# Designing a minibinder for a Mycobacteroides abscessus DUF6575 protein

The target was the DUF6575 domain-containing protein from Mycobacteroides abscessus.

Target sequence: MDEVVVIGSSATLSWSTPPLADLTIDETFVYYDGPKLFTAAAPSGVRFLCEWAEETDTYDRWLCTRISDQRRELLRAGATTIRDIFTHPEFELYVVTEYCDSSSRTEVEQKGPETVPDQWLPADDARLSADGGR

Starting binder sequence: SEEYEELQKLKREYEELLQEAMKAYKENPTEENYQKTKETAVELFIIYGMTEEEAEKYAEELIKKAMGGLSVKGVVYQILLANGLLDPANQ

All structures and effects on binding described here came from a prediction model, and none was measured in the laboratory.

## The fourth helix and the loop that follows it

The variant V76W+Q78I was far less likely to bind, by the model, than the starting design, which remained the reference, the best design so far. In the binder's fourth helix, Val76 had rested against target Tyr32, while Gln78 had only brushed target residues 51–53 and 121–123. The variant could not be placed reliably on the target. Tryptophan may have been too bulky beside Tyr32, but the swaps were not tested separately.

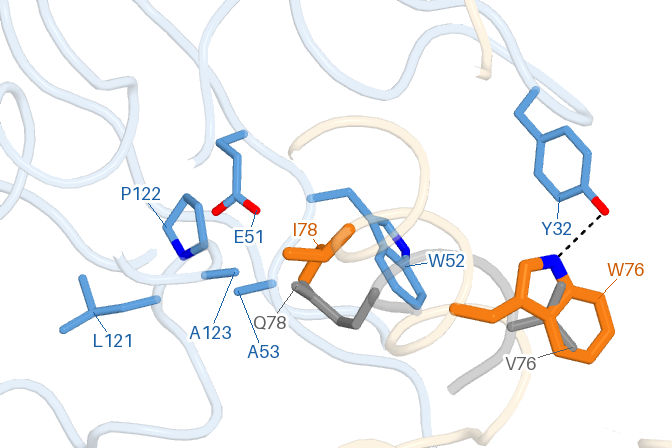
V76W+Q78I, with old side chains in gray, new ones in orange and target residues, including Tyr32, Glu51 and Trp52, in blue. In every panel, a dashed line is a polar contact in that particular model; only those that persist from model to model count as bonds in the text.

K73R+D87T was predicted to be helpful and became the reference, so both swaps were carried forward. Binder Lys73 had formed a salt bridge with target Asp33 and lain against Tyr32 and Trp52. Arginine gave up Tyr32 but kept Trp52 and the bridge, and added a bridge to target Glu55, though it still sat near the target's like-charged Lys36. Binder loop residue 87 merely exchanged a glancing contact with target Ser129 for one with Phe29. Arginine's broad, charged tip suits neighbouring carboxylates, making it the likelier, though unproven, source of the gain.

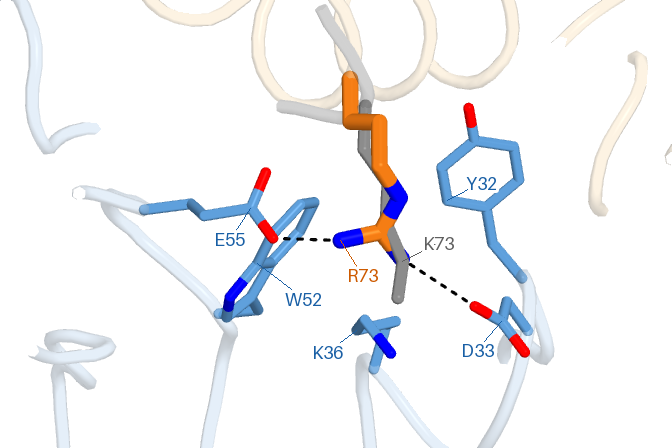
K73R among target Tyr32, Asp33, Lys36, Trp52 and Glu55.

Y77R+L81I was predicted to be very harmful relative to the new reference. Binder Tyr77 had nestled against target Tyr32, Lys36 and Trp52 and hydrogen-bonded to Glu51, while binder Leu81 had covered target Val30, Ile82 and Ala126. No dependable arrangement emerged for the variant. Losing the aromatic ring, adding positive charge near Lys36 or moving the side-chain branch at 81 could each have contributed.

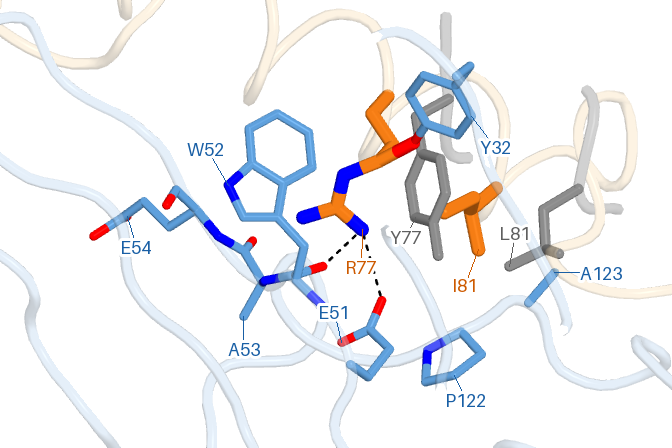
Y77R+L81I with target Tyr32, Glu51, Trp52 and Pro122.

With L81A+Q91R, the model made binding much less likely. Alanine is probably too short to fill Leu81's place against target Val30 and Ile82. At the binder's C-terminus, Gln91 had leaned on target Tyr31 and hydrogen-bonded to its backbone. The complex was too uncertain to show whether arginine could do the same.

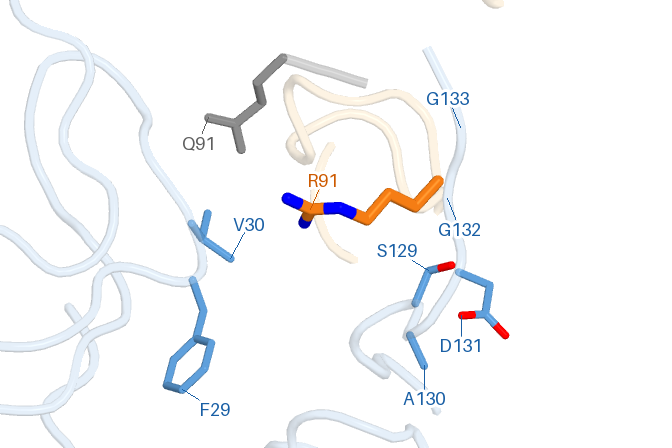
Q91R, laid onto the earlier design's pose, near target Phe29, Val30 and Asp131.

Y4H+P88Y came out as harmful in the prediction. Position 4, in the binder's first helix, had no lasting contact with the target before or after. Binder Pro88 had grazed target Phe29, whereas tyrosine settled against it and hydrogen-bonded to target Glu27. However, the binder shifted, and its Gln91 stopped leaning on target Tyr31. The local gains apparently did not repay the wider disturbance.

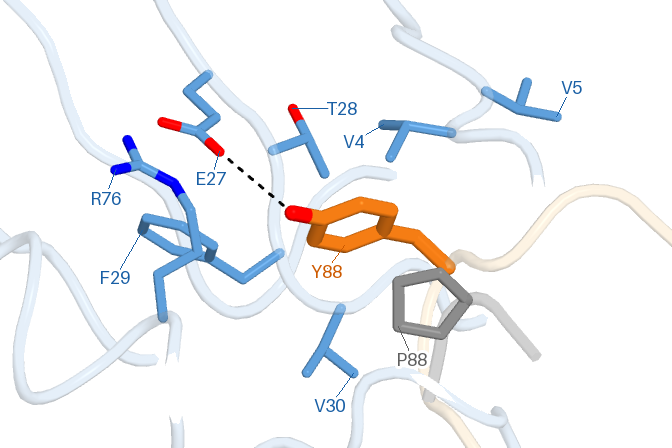
P88Y beside target Glu27, Phe29 and Val30.

## The surface around target Val30, Tyr32 and Glu51

E15Q+L81N left the design far less likely to bind, by the model. In the binder's first helix, Glu15 had both hydrogen-bonded to target Tyr32 and lain against it; glutamine kept only the bond. Binder Asn81 left the hydrophobic patch to meet target Pro122, with hydrogen bonds to Glu51 and, backbone to backbone, Ala123. The binder shifted, gaining contacts along target residues 53–55, while its Val76 lost Tyr32 and its Gln78 lost the bond to Glu51. New polar contacts seemed a poor substitute for the original nonpolar fit.

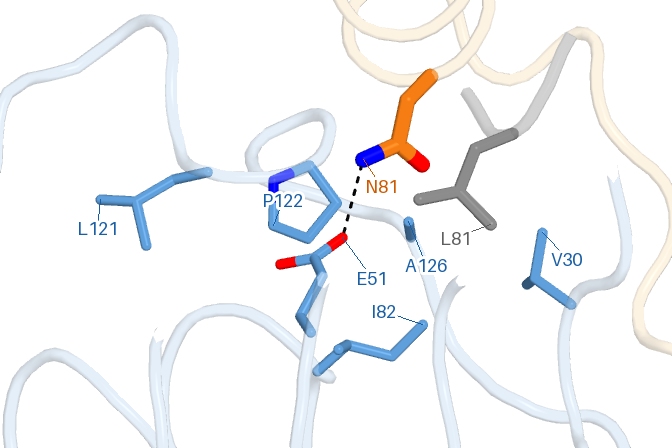
L81N with target Val30, Glu51, Ile82 and Pro122.

The prediction for L81F+A89H was also strongly harmful, and it left the binder's position unresolved. Binder Ala89 had only skimmed the target's C-terminal residues, whereas Leu81 had been seated on target Val30, Ile82 and Ala126. Phenylalanine preserves hydrophobicity, so shape may matter at this patch too, although an effect of the histidine could not be excluded.

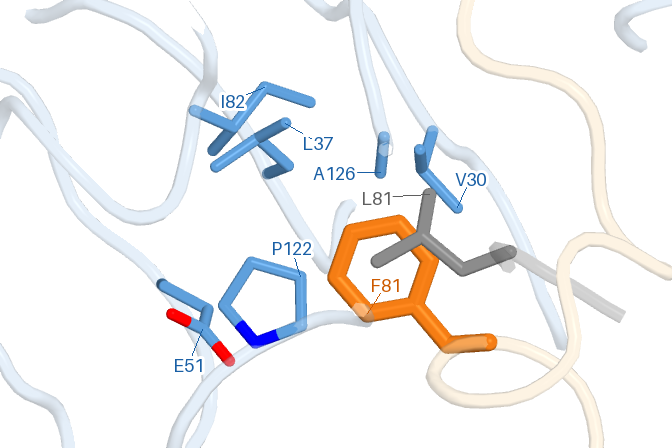
L81F near target Val30, Leu37, Ile82 and Ala126.

Y4R+Y77T sharply lowered the modelled likelihood of binding and gave no trustworthy complex. Binder Tyr4 had made no persistent target contact, so suspicion fell on position 77. Threonine retains a hydroxyl, but probably could neither carry it out to target Glu51 nor replace the ring against Tyr32 and Trp52.

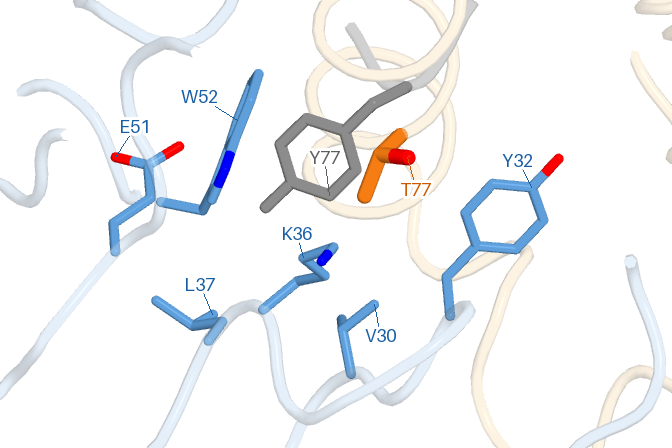
Y77T among target Tyr32, Lys36, Glu51 and Trp52.

## The loops flanking the fourth helix

Y48I+S71G was predicted to do substantial harm. Tyr48, in the binder's second helix, had lightly touched target Tyr32, and isoleucine held no steady contact. Binder Ser71 had lain against target Glu55, which glycine scarcely reached. Binder Val76 also came away from Tyr32. These modest changes did not fully explain so large an effect; a looser loop or altered packing within the binder might have contributed.

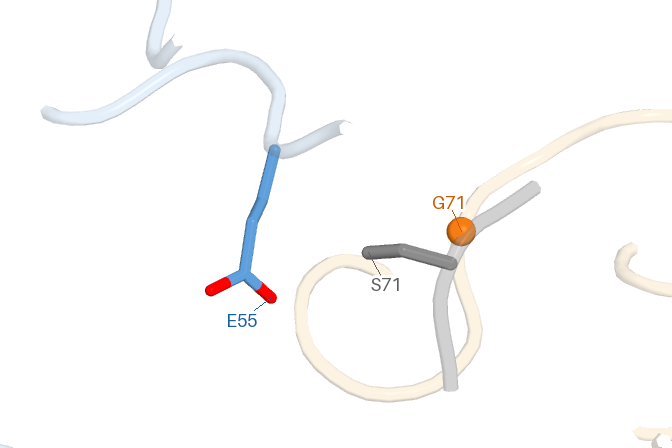
S71G next to target Glu55.

By the model, E15D+L86W was much less likely to bind, and its placement was uncertain. Binder Leu86, in the loop after the fourth helix, had spanned target Val30 and Tyr32, where tryptophan may have been too large. Aspartate kept the charge of binder Glu15 but, being a carbon shorter, may have fallen short of Tyr32.

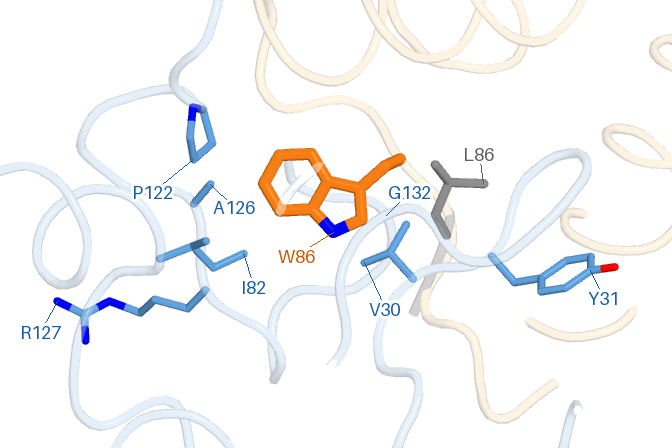
L86W with target Val30, Tyr31 and Ile82.

## The first and fourth helices against the target's strands

Y77T+Q78R was very harmful in the prediction, with no reliable binding geometry. In the reference, binder Gln78 had hydrogen-bonded to target Glu51 and the backbone of Ala123, so this variant replaced neighbouring partners of Glu51 together. Threonine at 77 had now fared badly alongside different swaps, which pointed toward the missing tyrosine without clearing the arginine.

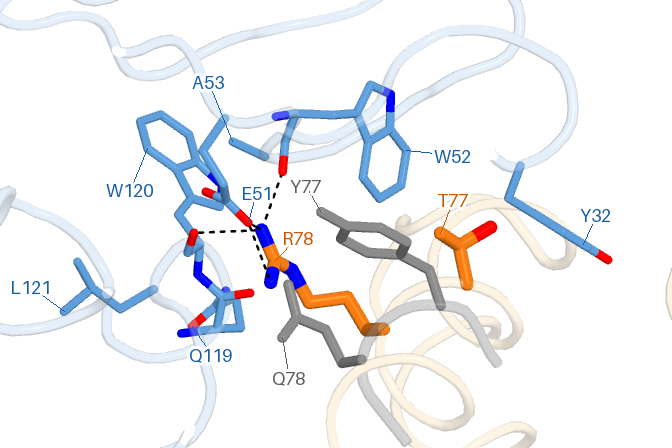
Y77T+Q78R near target Tyr32, Glu51, Trp52 and Trp120.

E15D+Y77L likewise made binding far less likely in the model, which found no convincing placement. Both original binder residues had touched target Tyr32. Leucine is hydrophobic and comfortable in a helix, but offers neither a flat ring nor a hydroxyl for target Glu51. The shortened side chain at 15 may have added to the cost.

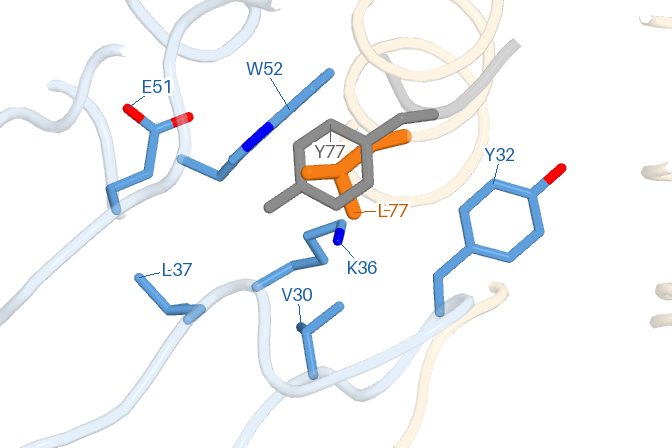
Y77L among target Tyr32, Lys36, Glu51 and Trp52.

For E15W+A89G, the predicted harm was large and the complex ill defined. Tryptophan removed the carboxylate with which binder Glu15 could accept a hydrogen bond from target Tyr32, and added considerable bulk. Binder Ala89 had little target contact to lose, though glycine could have made its loop more mobile.

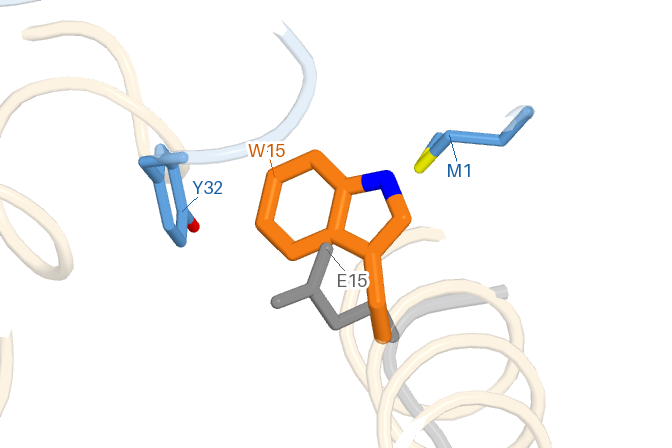
E15W with target Met1 and Tyr32.

R73I+L86F was far less likely to bind, according to the model, and had no settled position. Isoleucine cannot reproduce the salt bridges from binder Arg73 to target Asp33 and Glu55. Phenylalanine, like tryptophan earlier, also put a ring where binder Leu86 had fitted against target Val30 and Tyr32. Either swap could have been responsible.

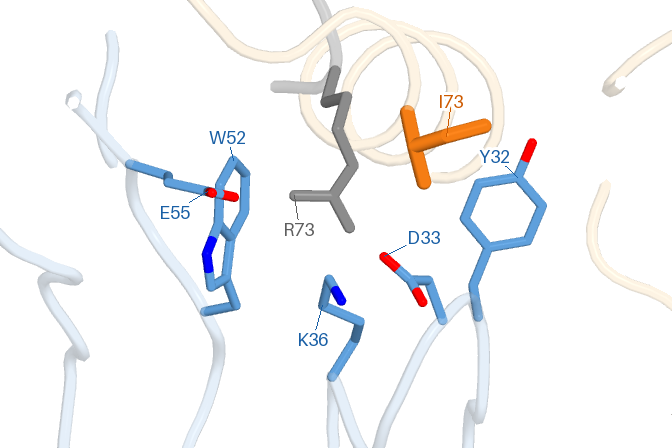
R73I beside target Asp33, Trp52 and Glu55.

E15P+L81E was predicted to be severely harmful. No credible complex was available to inspect, but chemistry suggested problems with both swaps. Proline removed the binder's side-chain hydrogen bond from position 15 to target Tyr32 and risked distorting the first helix, while glutamate brought a charge to the position facing the target's nonpolar Val30 and Ile82.

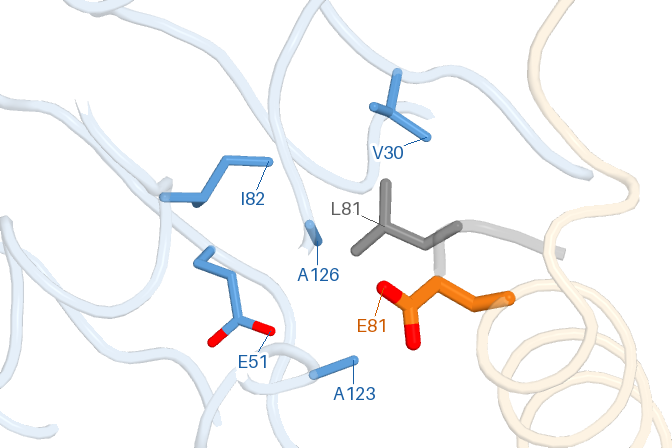
L81E near target Val30, Glu51 and Ile82.

Modelled binding was again much less likely with E15M+Y77G, and the binder's orientation remained doubtful. Glycine removed the whole side chain that had met target Tyr32, Lys36, Glu51 and Trp52, and it tends to destabilize helices. Methionine at binder position 15 offered length but is a poor hydrogen-bond partner for Tyr32.

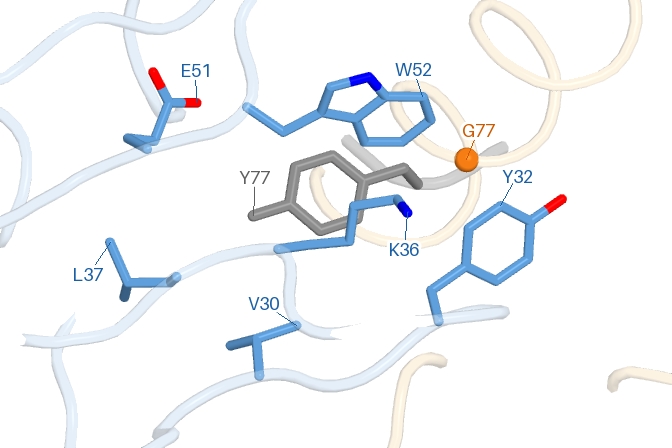
Y77G with target Tyr32, Lys36, Glu51 and Trp52.

## The edge at target Ala53 and Trp120

G74I+Q78K was predicted to be helpful and became the reference. Binder Gly74 had hardly reached target Trp52 and Glu55, whereas isoleucine lay along Trp52, Ala53 and Glu54. At binder position 78, lysine exchanged glutamine's bonds to target Glu51 and Ala123 for hydrogen bonds to the backbone of Ala53, Gln119 and Trp120. Binder Leu81 lost its contact with target Ala126, and binder Gln91 no longer rested on target Tyr31. Filling empty space and offering an ammonium group to backbone carbonyls plausibly outweighed those losses, though neither swap could be credited alone.

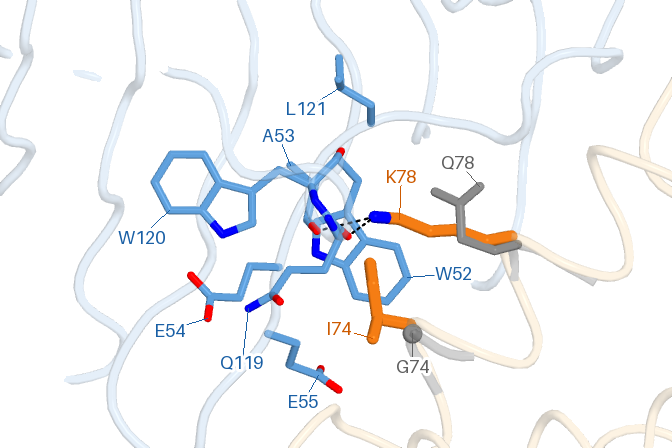
G74I+Q78K with target Trp52, Ala53, Glu54, Gln119 and Trp120.

## The whole interface

The best design carried K73R+G74I+Q78K+D87T. By the model, it was far more likely to bind than the starting design, and its interface was predicted with confidence.

Final binder sequence: SEEYEELQKLKREYEELLQEAMKAYKENPTEENYQKTKETAVELFIIYGMTEEEAEKYAEELIKKAMGGLSVRIVVYKILLANGLLTPANQ

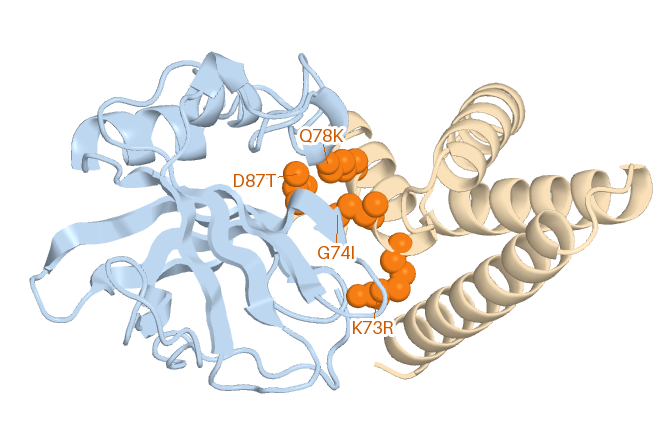
The final complex, with the target in pale blue, the binder in pale orange and side chains that differ from the start as orange spheres.

The predictions favored an interface carried by the binder's fourth helix. At its centre, they preferred tyrosine at 77, with a ring for target Tyr32 and Trp52 and a hydroxyl for Glu51. They favored aliphatic side chains around it: binder Val76 on target Tyr32, Leu81 on target Val30 and Ile82, and the loop's Leu86 on target Val30 and Tyr32. Binder Glu15 and Ser71 supplied hydrogen bonds to target Tyr32 and Glu55, respectively. The predicted gains came with arginine at 73 bridging target Asp33 and Glu55, and with isoleucine at 74 against target residues 52–54 together with lysine at 78 reaching the target's backbone.

The predictions disfavored every variant that replaced binder Glu15, Tyr77 or Leu81, along with those that put aromatic bulk at 76, 86 or 88, removed the charge at 73, or changed Tyr48 and Ser71 together. Because swaps always came in pairs, these preferences for individual positions remained inferences.